The starting design is a 74-residue helical minibinder set against a YCII-related domain-containing protein from Aliiroseovarius. Its third helix lies across a largely nonpolar patch of the target, with the second and fourth helices making contact on either side.

Target sequence, possibly one domain of the protein: MPRFYMAYHMDQTGAEQAGSDPDVQSQRQARFQQWMQRYAAVLLVPMQPLGPQWTISDDGAQEGFAGSMMGYSILEAPDLETAKTIAADCPFCEIGNLQLAQMVELPAPPKTTA

Starting binder: MKKKTKKEKKVEKVLKEYAKELRKNGYYEVIEVLLYYFKKGKLKEKVKFMLLFFLFTGIGEKYYQKIVKIVYKD

Predicted structure:
Amino acid sequence: MPRFYMAYHMDQTGAEQAGSDPDVQSQRQARFQQWMQRYAAVLLVPMQPLGPQWTISDDGAQEGFAGSMMGYSILEAPDLETAKTIAADCPFCEIGNLQLAQMVELPAPPKTTA
Amino acid sequence: MKKKTKKEKKVEKVLKEYAKELRKNGYYEVIEVLLYYFKKGKLKEKVKFMLLFFLFTGIGEKYYQKIVKIVYKD
């Protein structure tokens, strides 16, 4: 079954709005828990939080990332439209966005002889 | 530079209390991330991480809400 990488992105506006009403945050958290329970069988990685992000290039290492990369999920779905539906159902869309891409299965690389 | 602003002192107090709850639940790496962002003065990145963690686990709602108000005050 196809697998999909789903990245969680939140900007500063989303974080600020999420803190403006405690009842809204509690309800969103409850809906997030319901979403994870509803899709538990297909959430191969339910959510992996990520620490500080770094951008590495020929110019060296710069802490930070042009967007935000806070965490990711890996999910199974029969096709992209199903994966989009699962992602759109996630309450995180209210305070950020989800970046979704199918994980392309690759064959094992050929062996190289020295 | 090792000086702490008034805002950072308020955040530090809340973080100490939150760390007690996180240790109780075994979230030691979460504490390390929060301390990293605090020491670097990256308070907004810390808020984003705390929110994602709260959404996923349900832990730390009151500490998150206190810190958001301090960081984004006005």
């Amino acid at each position: 079954m196809p697998r999909f990488y789903m990245a969680y992105h939140m900007d500063q506006t989303g974080a600020e709005q999420a803190g403006s009403d405690p009842d809204v945050q509690s309800q969103r958290q409850a809906r997030f828990q319901q979403w994870m329970q509803r899709y538990a069988a297909v959430l191969l990685v339910p959510m992996q939080p990520l620490g500080p992000q770094w951008t590495i290039s020929d110019d060296g290492a710069q802490e930070g990332f042009a967007g935000s990369m806070m965490g990711y999920s890996i999910l199974e779905a029969p096709d992209l439209e199903t994966a989009k539906t699962i992602a759109a159902d996630c309450p995180f869309c209210e305070i950020g966005n989800l970046q979704l891409a199918q994980m392309v299965e690759l064959p094992a690389p050929p062996k190289t002889t020295a | 530079m090792k000086k702490k602003t008034k805002k950072e002192k308020k955040v530090e107090k809340v973080l100490k209390e939150y760390a007690k709850e996180l240790r109780k639940n075994g979230y030691y790496e979460v504490i390390e991330v929060l301390l990293y962002y605090f020491k670097k003065g990256k308070l907004k990145e810390k808020v984003k991480f705390m929110l994602l963690f709260f959404l996923f686990t349900g832990i730390g709602e009151k500490y998150y809400q206190k810190i958001v108000k301090i960081v984004y005050k006005d």

The binder's L51, L52, L55 and F56 form the center of the interface, among the target's M10, F32, M36, M47, M70 and F92. On one flank, binder Y36 reaches target P52 and E63. On the other, the binder's fourth helix follows the target from Q12 to S26. All structures here are modelled, and every effect comes from comparing computed interfaces, not from measurement. Mutations are always in the binder, and each round is made from and judged against the running best.

Round 1 combines Y36L and K48Q. Y36 hydrogen-bonds to target E63 and rests on P52, while K48 bonds to the backbone of target M10 and lies against D11, Q12 and M70. The predicted effect is negative, and the model cannot place the variant reliably. Leucine cannot make the tyrosine's bond and glutamine is shorter than lysine, so either could be responsible.

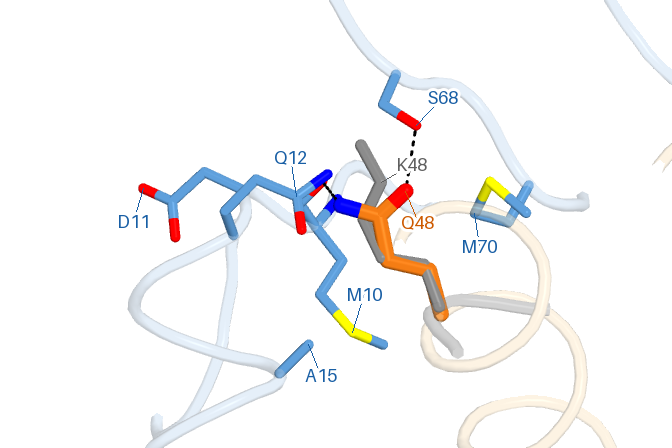
Binder K48Q near target M10, D11, Q12 and M70, with the old side chain gray, the new one orange and target residues blue. Here and below, any dashes link polar atoms that lie close in one sampled model; the text follows the consensus of the predictions, so the two can differ.

Round 2 makes L55T and T57D. L55 sits among the target's R28, Q29, F32 and F92, whereas T57 only grazes Q29 and Q33. The variant is far less likely to bind, by the model, and has no dependable pose. Less nonpolar bulk and a new charge nearby may both contribute.

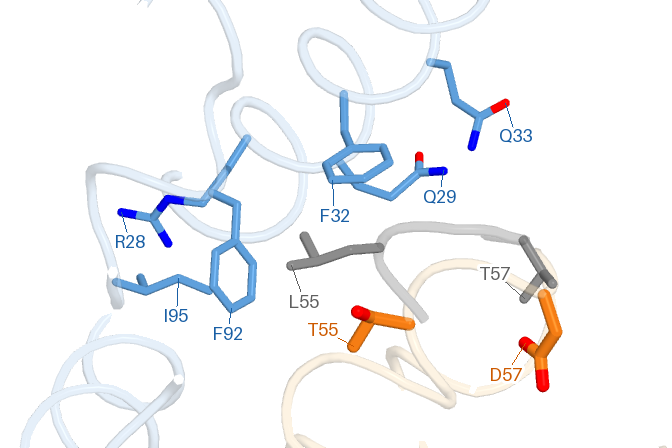
L55T and T57D laid onto the earlier pose, near target R28, Q29, F32, Q33 and F92.

In round 3, F49M replaces a ring that brushes target P49, L50 and M70, and E61P removes a hydrogen bond to target S26. The pair is predicted to destabilize the complex, leaving its arrangement uncertain. Proline lacks a backbone amide hydrogen and could disturb the fourth helix, though it is not tested alone.

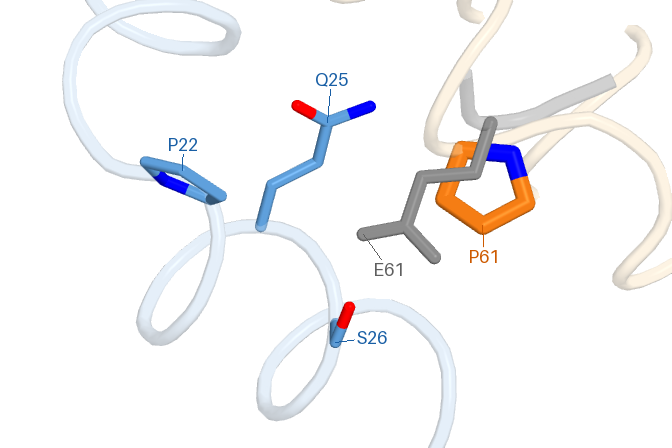
E61P beside target P22, Q25 and S26.

Round 4 is Y36F alone, at the tyrosine that meets target P52 and E63. By the model, this binder is less likely to bind, and no clear pose emerges. Only the hydroxyl is removed, which suggests that its hydrogen bond to E63 helps hold this flank.

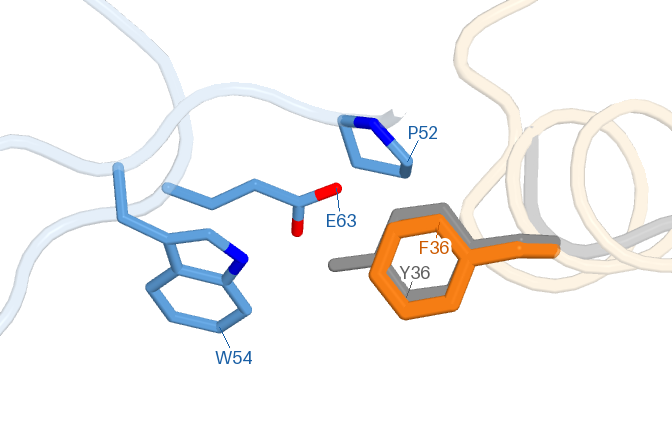
Y36F with target P52, W54 and E63.

Round 5 pairs Y36L with K42L, changing two residues that touch target E63. The effect is predicted to be negative, again without a trustworthy pose. Two leucines offer a carboxylate nothing to bond with, and the loss of the tyrosine hydroxyl may be explanation enough.

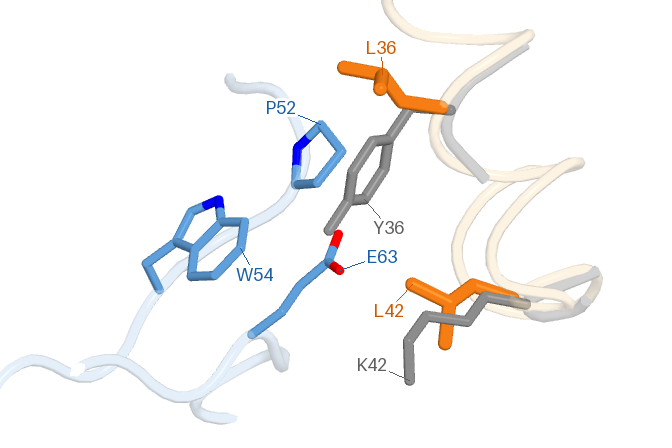
Y36L and K42L near target P52, W54 and E63.

Round 6 brings F49H, F56H and E61G. F49 has only marginal contact, F56 lies on target M36, P46 and M47, and E61 bonds to target S26. Together they are predicted to destabilize the complex, and the binder's placement is unresolved. Glycine may loosen the fourth helix, but the three effects cannot be separated.

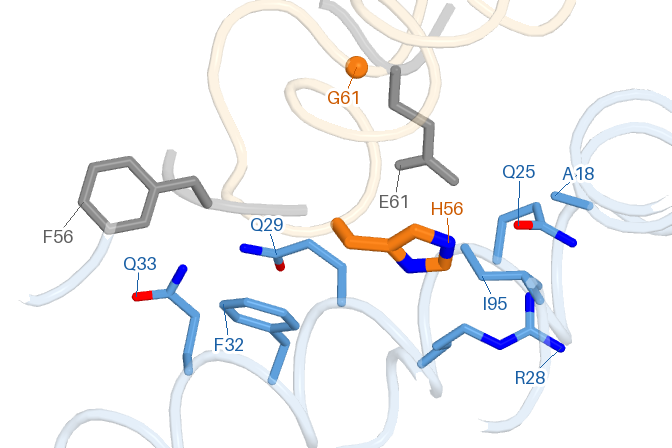
F56H and E61G laid onto the earlier pose, with target Q25, Q29, F32 and Q33 among the residues drawn.

Round 7 tries K42F, next to target E63, and F54H, whose original ring rests on target Q25 and Q29. The predicted effect is about neutral, so neither is kept. F42 still touches E63, and H54 keeps both glutamines while hydrogen-bonding to Q25. Binder K40 gains a salt bridge to E63, perhaps standing in for K42, while Y72 loses its bond to target Q12.

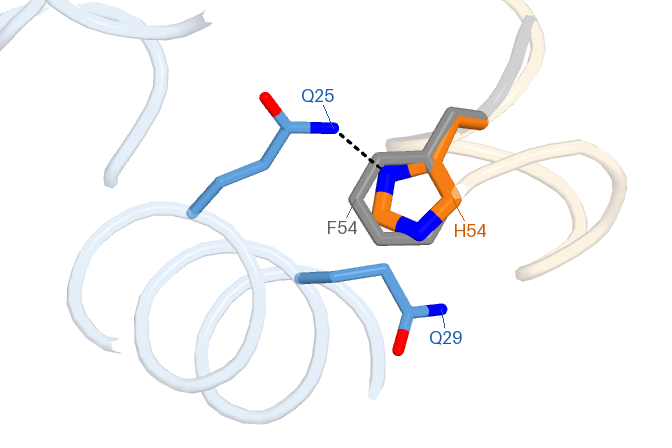
F54H against target Q25 and Q29.

Round 8 combines K44H, F49P and L55S. K44 touches target Q12, F49 skims the loop around target L50, and L55 fills the space by target F32 and F92. The variant is about as likely to bind as the running best, by the model, and is set aside. The pose shifts: H44 and S55 make little contact, P49 meets target A15, and binder M50 and L52 pick up target M70 and M10. This rearrangement may offset the lost leucine, so it says little about serine in the original pose.

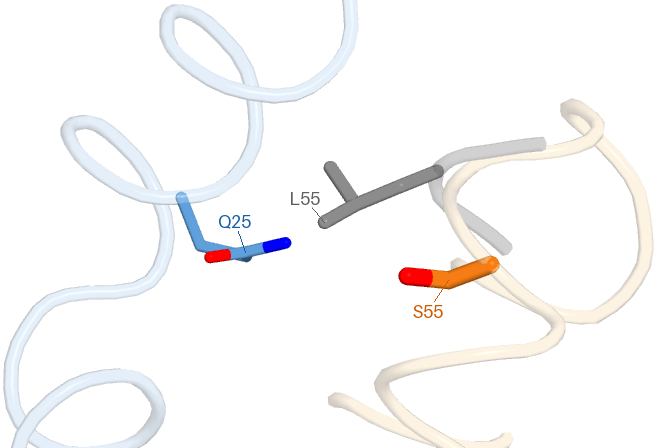
L55S near target Q25, with the old binder laid onto the new pose.

Round 9 makes K42V and L55F, at residues touching target E63 and the F32 and F92 site respectively, along with F49M at the rim. Predicted stability is essentially unchanged, and the running best stays. F55 keeps the leucine's nonpolar partners and adds target I95, so the site appears to have room for a ring. M49 rests on target M70, but V42 loses contact and K48 gives up its bond to target M10, possibly cancelling any gain.

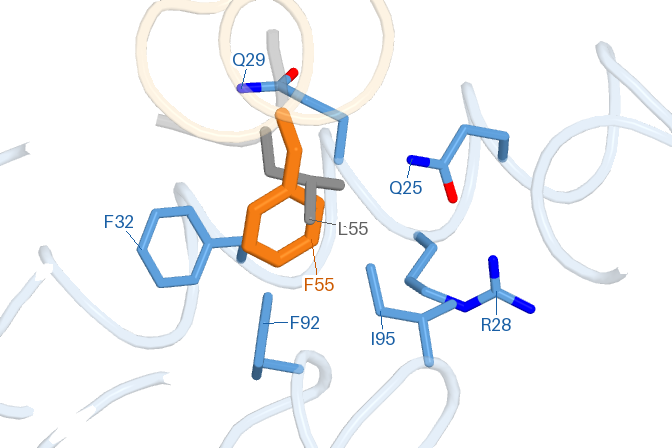
L55F among target R28, Q29, F32, F92 and I95.

Round 10 introduces L52M, F54L and L55K. L52 contacts target M47, M70 and F92, F54 covers target Q25 and Q29, and L55 adjoins target F32 and F92. The predicted effect is strongly negative, with no credible pose. Burying a lysine's charge beside two aromatic rings is a plausible cause, although it is not isolated.

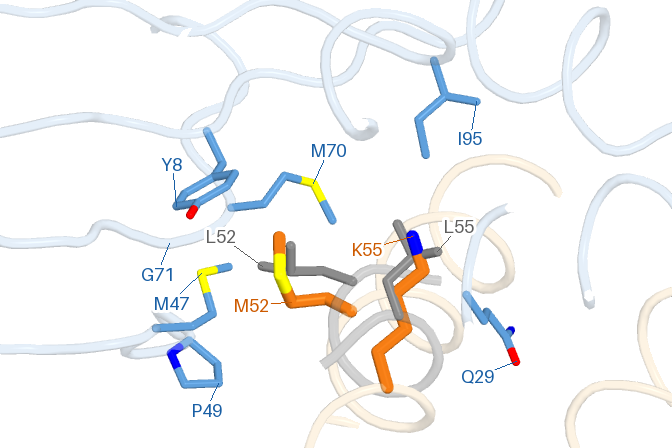
L55K and L52M near target Y8, Q29, M47, M70 and I95.

Round 11 makes F49A and G58A, at residues that only graze the target, near L50 and Q33 respectively. The model finds the variant less likely to bind and cannot settle its position. Such faint contacts do not explain the result; the binder's own fold may be affected.

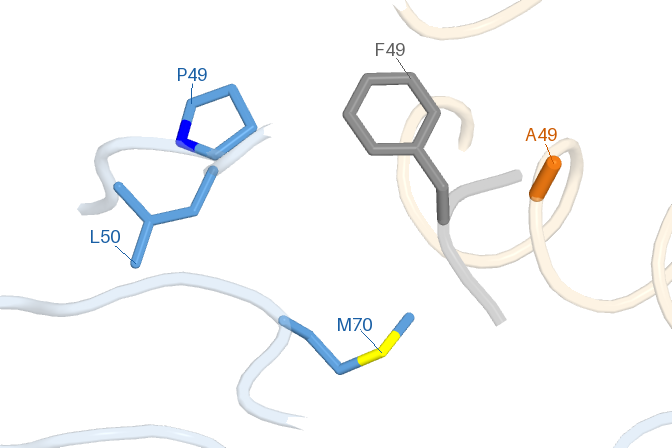
F49A beside target P49, L50 and M70.

Round 12 pairs F56K with K73Y. F56 lies on target M36, P46 and M47, its backbone bonded to Q33, and K73 has no lasting contact. The pair is predicted to stabilize the complex and becomes the running best. K56 retains the backbone bond and both methionines, and Y73 reaches target E16. Lysine's long hydrocarbon stem can probably cover methionines while its tip finds polar partners, though either mutation could supply the gain.

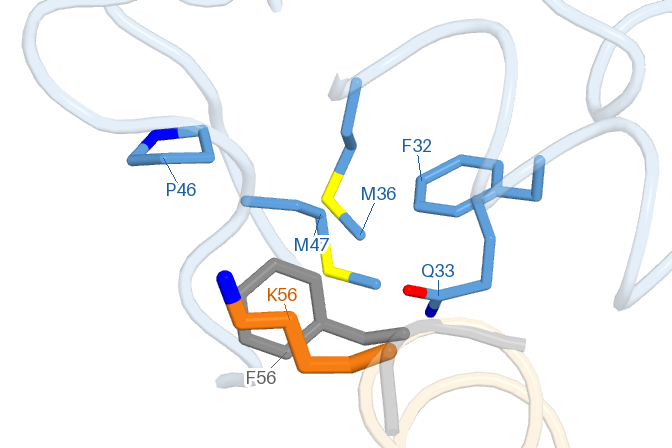
F56K with target Q33, M36, P46 and M47.

Round 13 is L51A alone, shortening a leucine that touches target M10, A18 and I95. This is predicted to destabilize the complex greatly, and no reliable pose remains. In this version of the binder, the leucine's packing seems to be support that the rest of the interface cannot spare.

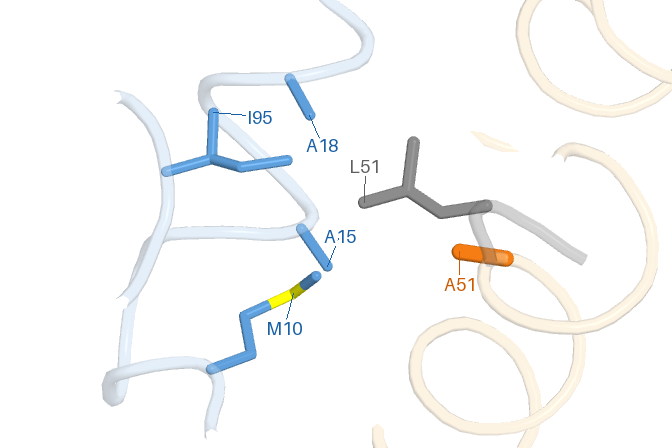
L51A laid onto the earlier pose, near target M10, A18 and I95.

Round 14 combines L52M, E61Q and V68L. L52 now touches target M47, P49, M70 and F92, E61 only brushes P22, Q25 and S26 on the target, and V68 sits on target G19. The predicted effect is positive, and all three carry forward. M52 extends to target Y8 and M10, Q61 hydrogen-bonds to Q25 and the P22 backbone, and L68 stays on G19. Flexible methionine may fit the pocket more fully, and glutamine can donate a bond to a backbone carbonyl as glutamate cannot, but the credit is shared.

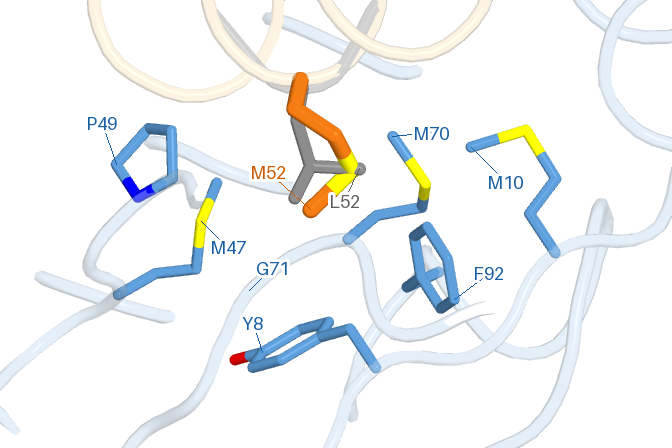
L52M among target Y8, M10, M47, M70 and F92.

Round 15 makes F54T and the reversion K56F. F54 rests on target Q25 and Q29, while K56 by now touches target M36, M47 and P49 and bonds to the M47 backbone. The result is less likely to bind, by the model. T54 scarcely reaches Q29, F56 lacks the bond to M47, and binder Q61 loses its bonds to P22 and Q25. Both the ring at 54 and the lysine's tip may therefore be useful.

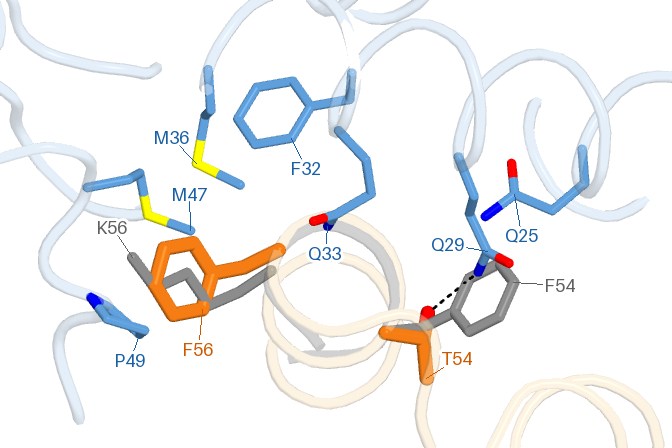
K56F and F54T near target Q25, Q29, M36, M47 and P49.

Round 16 joins L51A with F54Y. L51 still meets target M10, A18 and I95, and F54 the glutamines Q25 and Q29. The predicted effect is positive, making this the running best. A51 touches only M10, Y54 keeps both glutamines, and binder K48 gains a bond to target S68. The contacts do not fully explain the contrast with round 13. Tyrosine may compensate, or the mutations from round 14 may have made the leucine dispensable, with M52 now also covering M10.

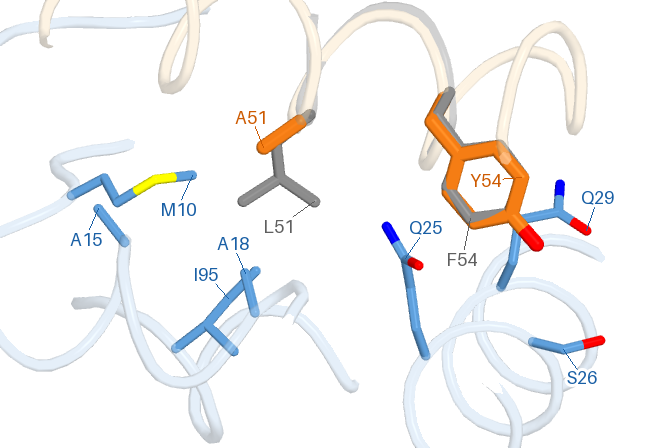
L51A and F54Y near target M10, A18, Q25, Q29 and I95.

Round 17 tests M52W, in the pocket lined by target Y8, M10, M47, M70 and F92. The model makes this variant far less likely to bind and gives it no firm pose. A pocket that accepts leucine and methionine is probably too tight for a rigid double ring.

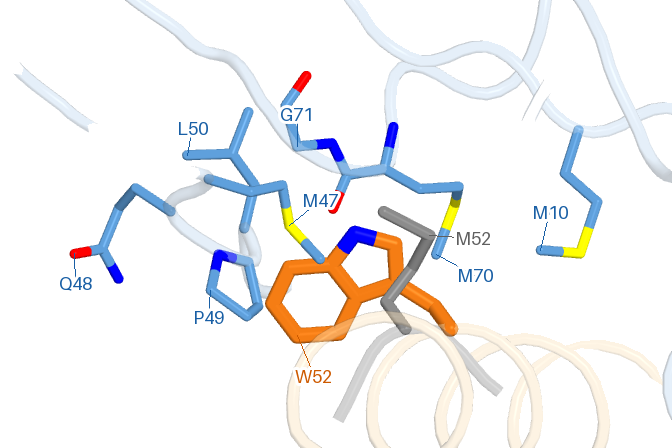
M52W laid onto the earlier pose, near target M10, M47, P49 and M70.

Round 18 makes L68F, where the leucine touches target G19. It is predicted to stabilize the complex and is kept. F68 spreads over target E16, G19 and S20, while binder Y64 gains a bond to target Q25 and K42 a salt bridge to target E63. Glycine leaves a flat stretch on the target helix, which a ring likely covers better.

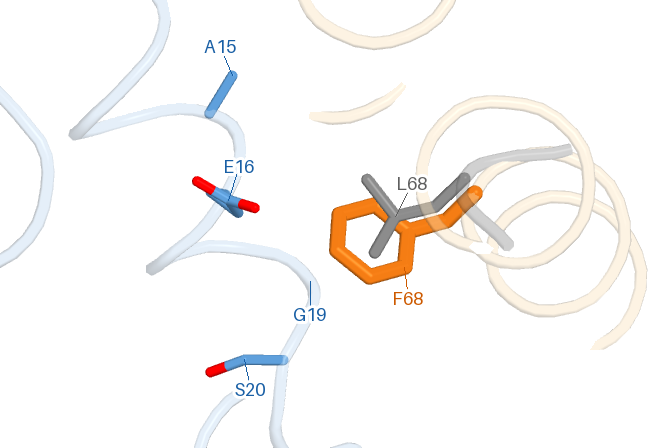
L68F over target E16, G19 and S20.

Round 19 tries A51H, at the alanine touching target M10. The predicted effect is strongly negative, and the pose is no longer well defined. Since leucine and alanine have each been accommodated here, a rigid, polar ring probably suits this nonpolar gap poorly.

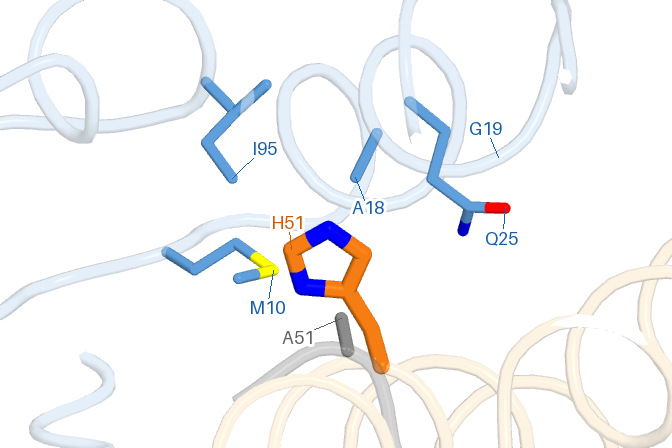
A51H laid onto the earlier pose, near target M10, A18 and I95.

The best design overall comes from round 18 and carries L51A, L52M, F54Y, F56K, E61Q, L68F and K73Y. It is far more likely to bind than the start, by the model, and its interface is predicted with confidence, although Y73 is no longer among its contacts.

Final binder: MKKKTKKEKKVEKVLKEYAKELRKNGYYEVIEVLLYYFKKGKLKEKVKFMAMFYLKTGIGQKYYQKIFKIVYYD

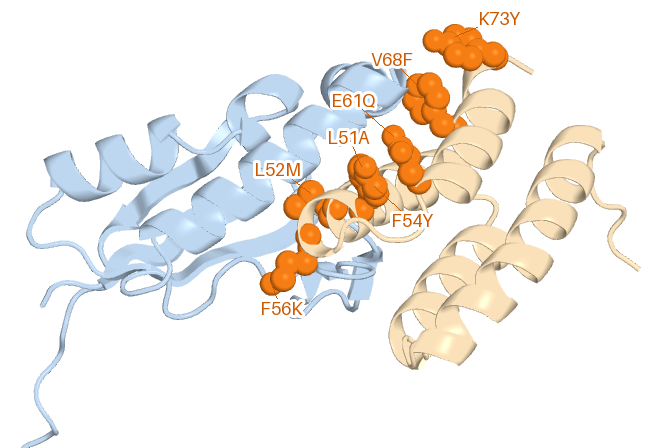
The final complex, with the target pale blue, the binder pale orange and side chains that differ from the start as orange spheres.

For this target, the predictions favor a nonpolar center of well-fitted side chains: methionine at binder position 52 for the pocket around target M47 and M70, and leucine, or possibly phenylalanine, at 55 against target F32 and F92. Position 51 takes leucine, or alanine in the company of the later mutations. Around this center, they favor rings at 54 over target Q25 and Q29 and at 68 over target G19. Hydrogen bonds secure the edges, with Y36 to target E63, K48 and K56 to the backbones of target M10 and M47, and Q61 to target P22 and Q25. Of these preferences, Y36 and F68 have direct support from single mutations.

The predictions argue against removing the Y36 hydroxyl, putting tryptophan at 52 or histidine at 51, and shortening L51 without support elsewhere. With less certainty, because they appear only in combinations, they also disfavor lysine or threonine at 55 and proline or glycine at 61.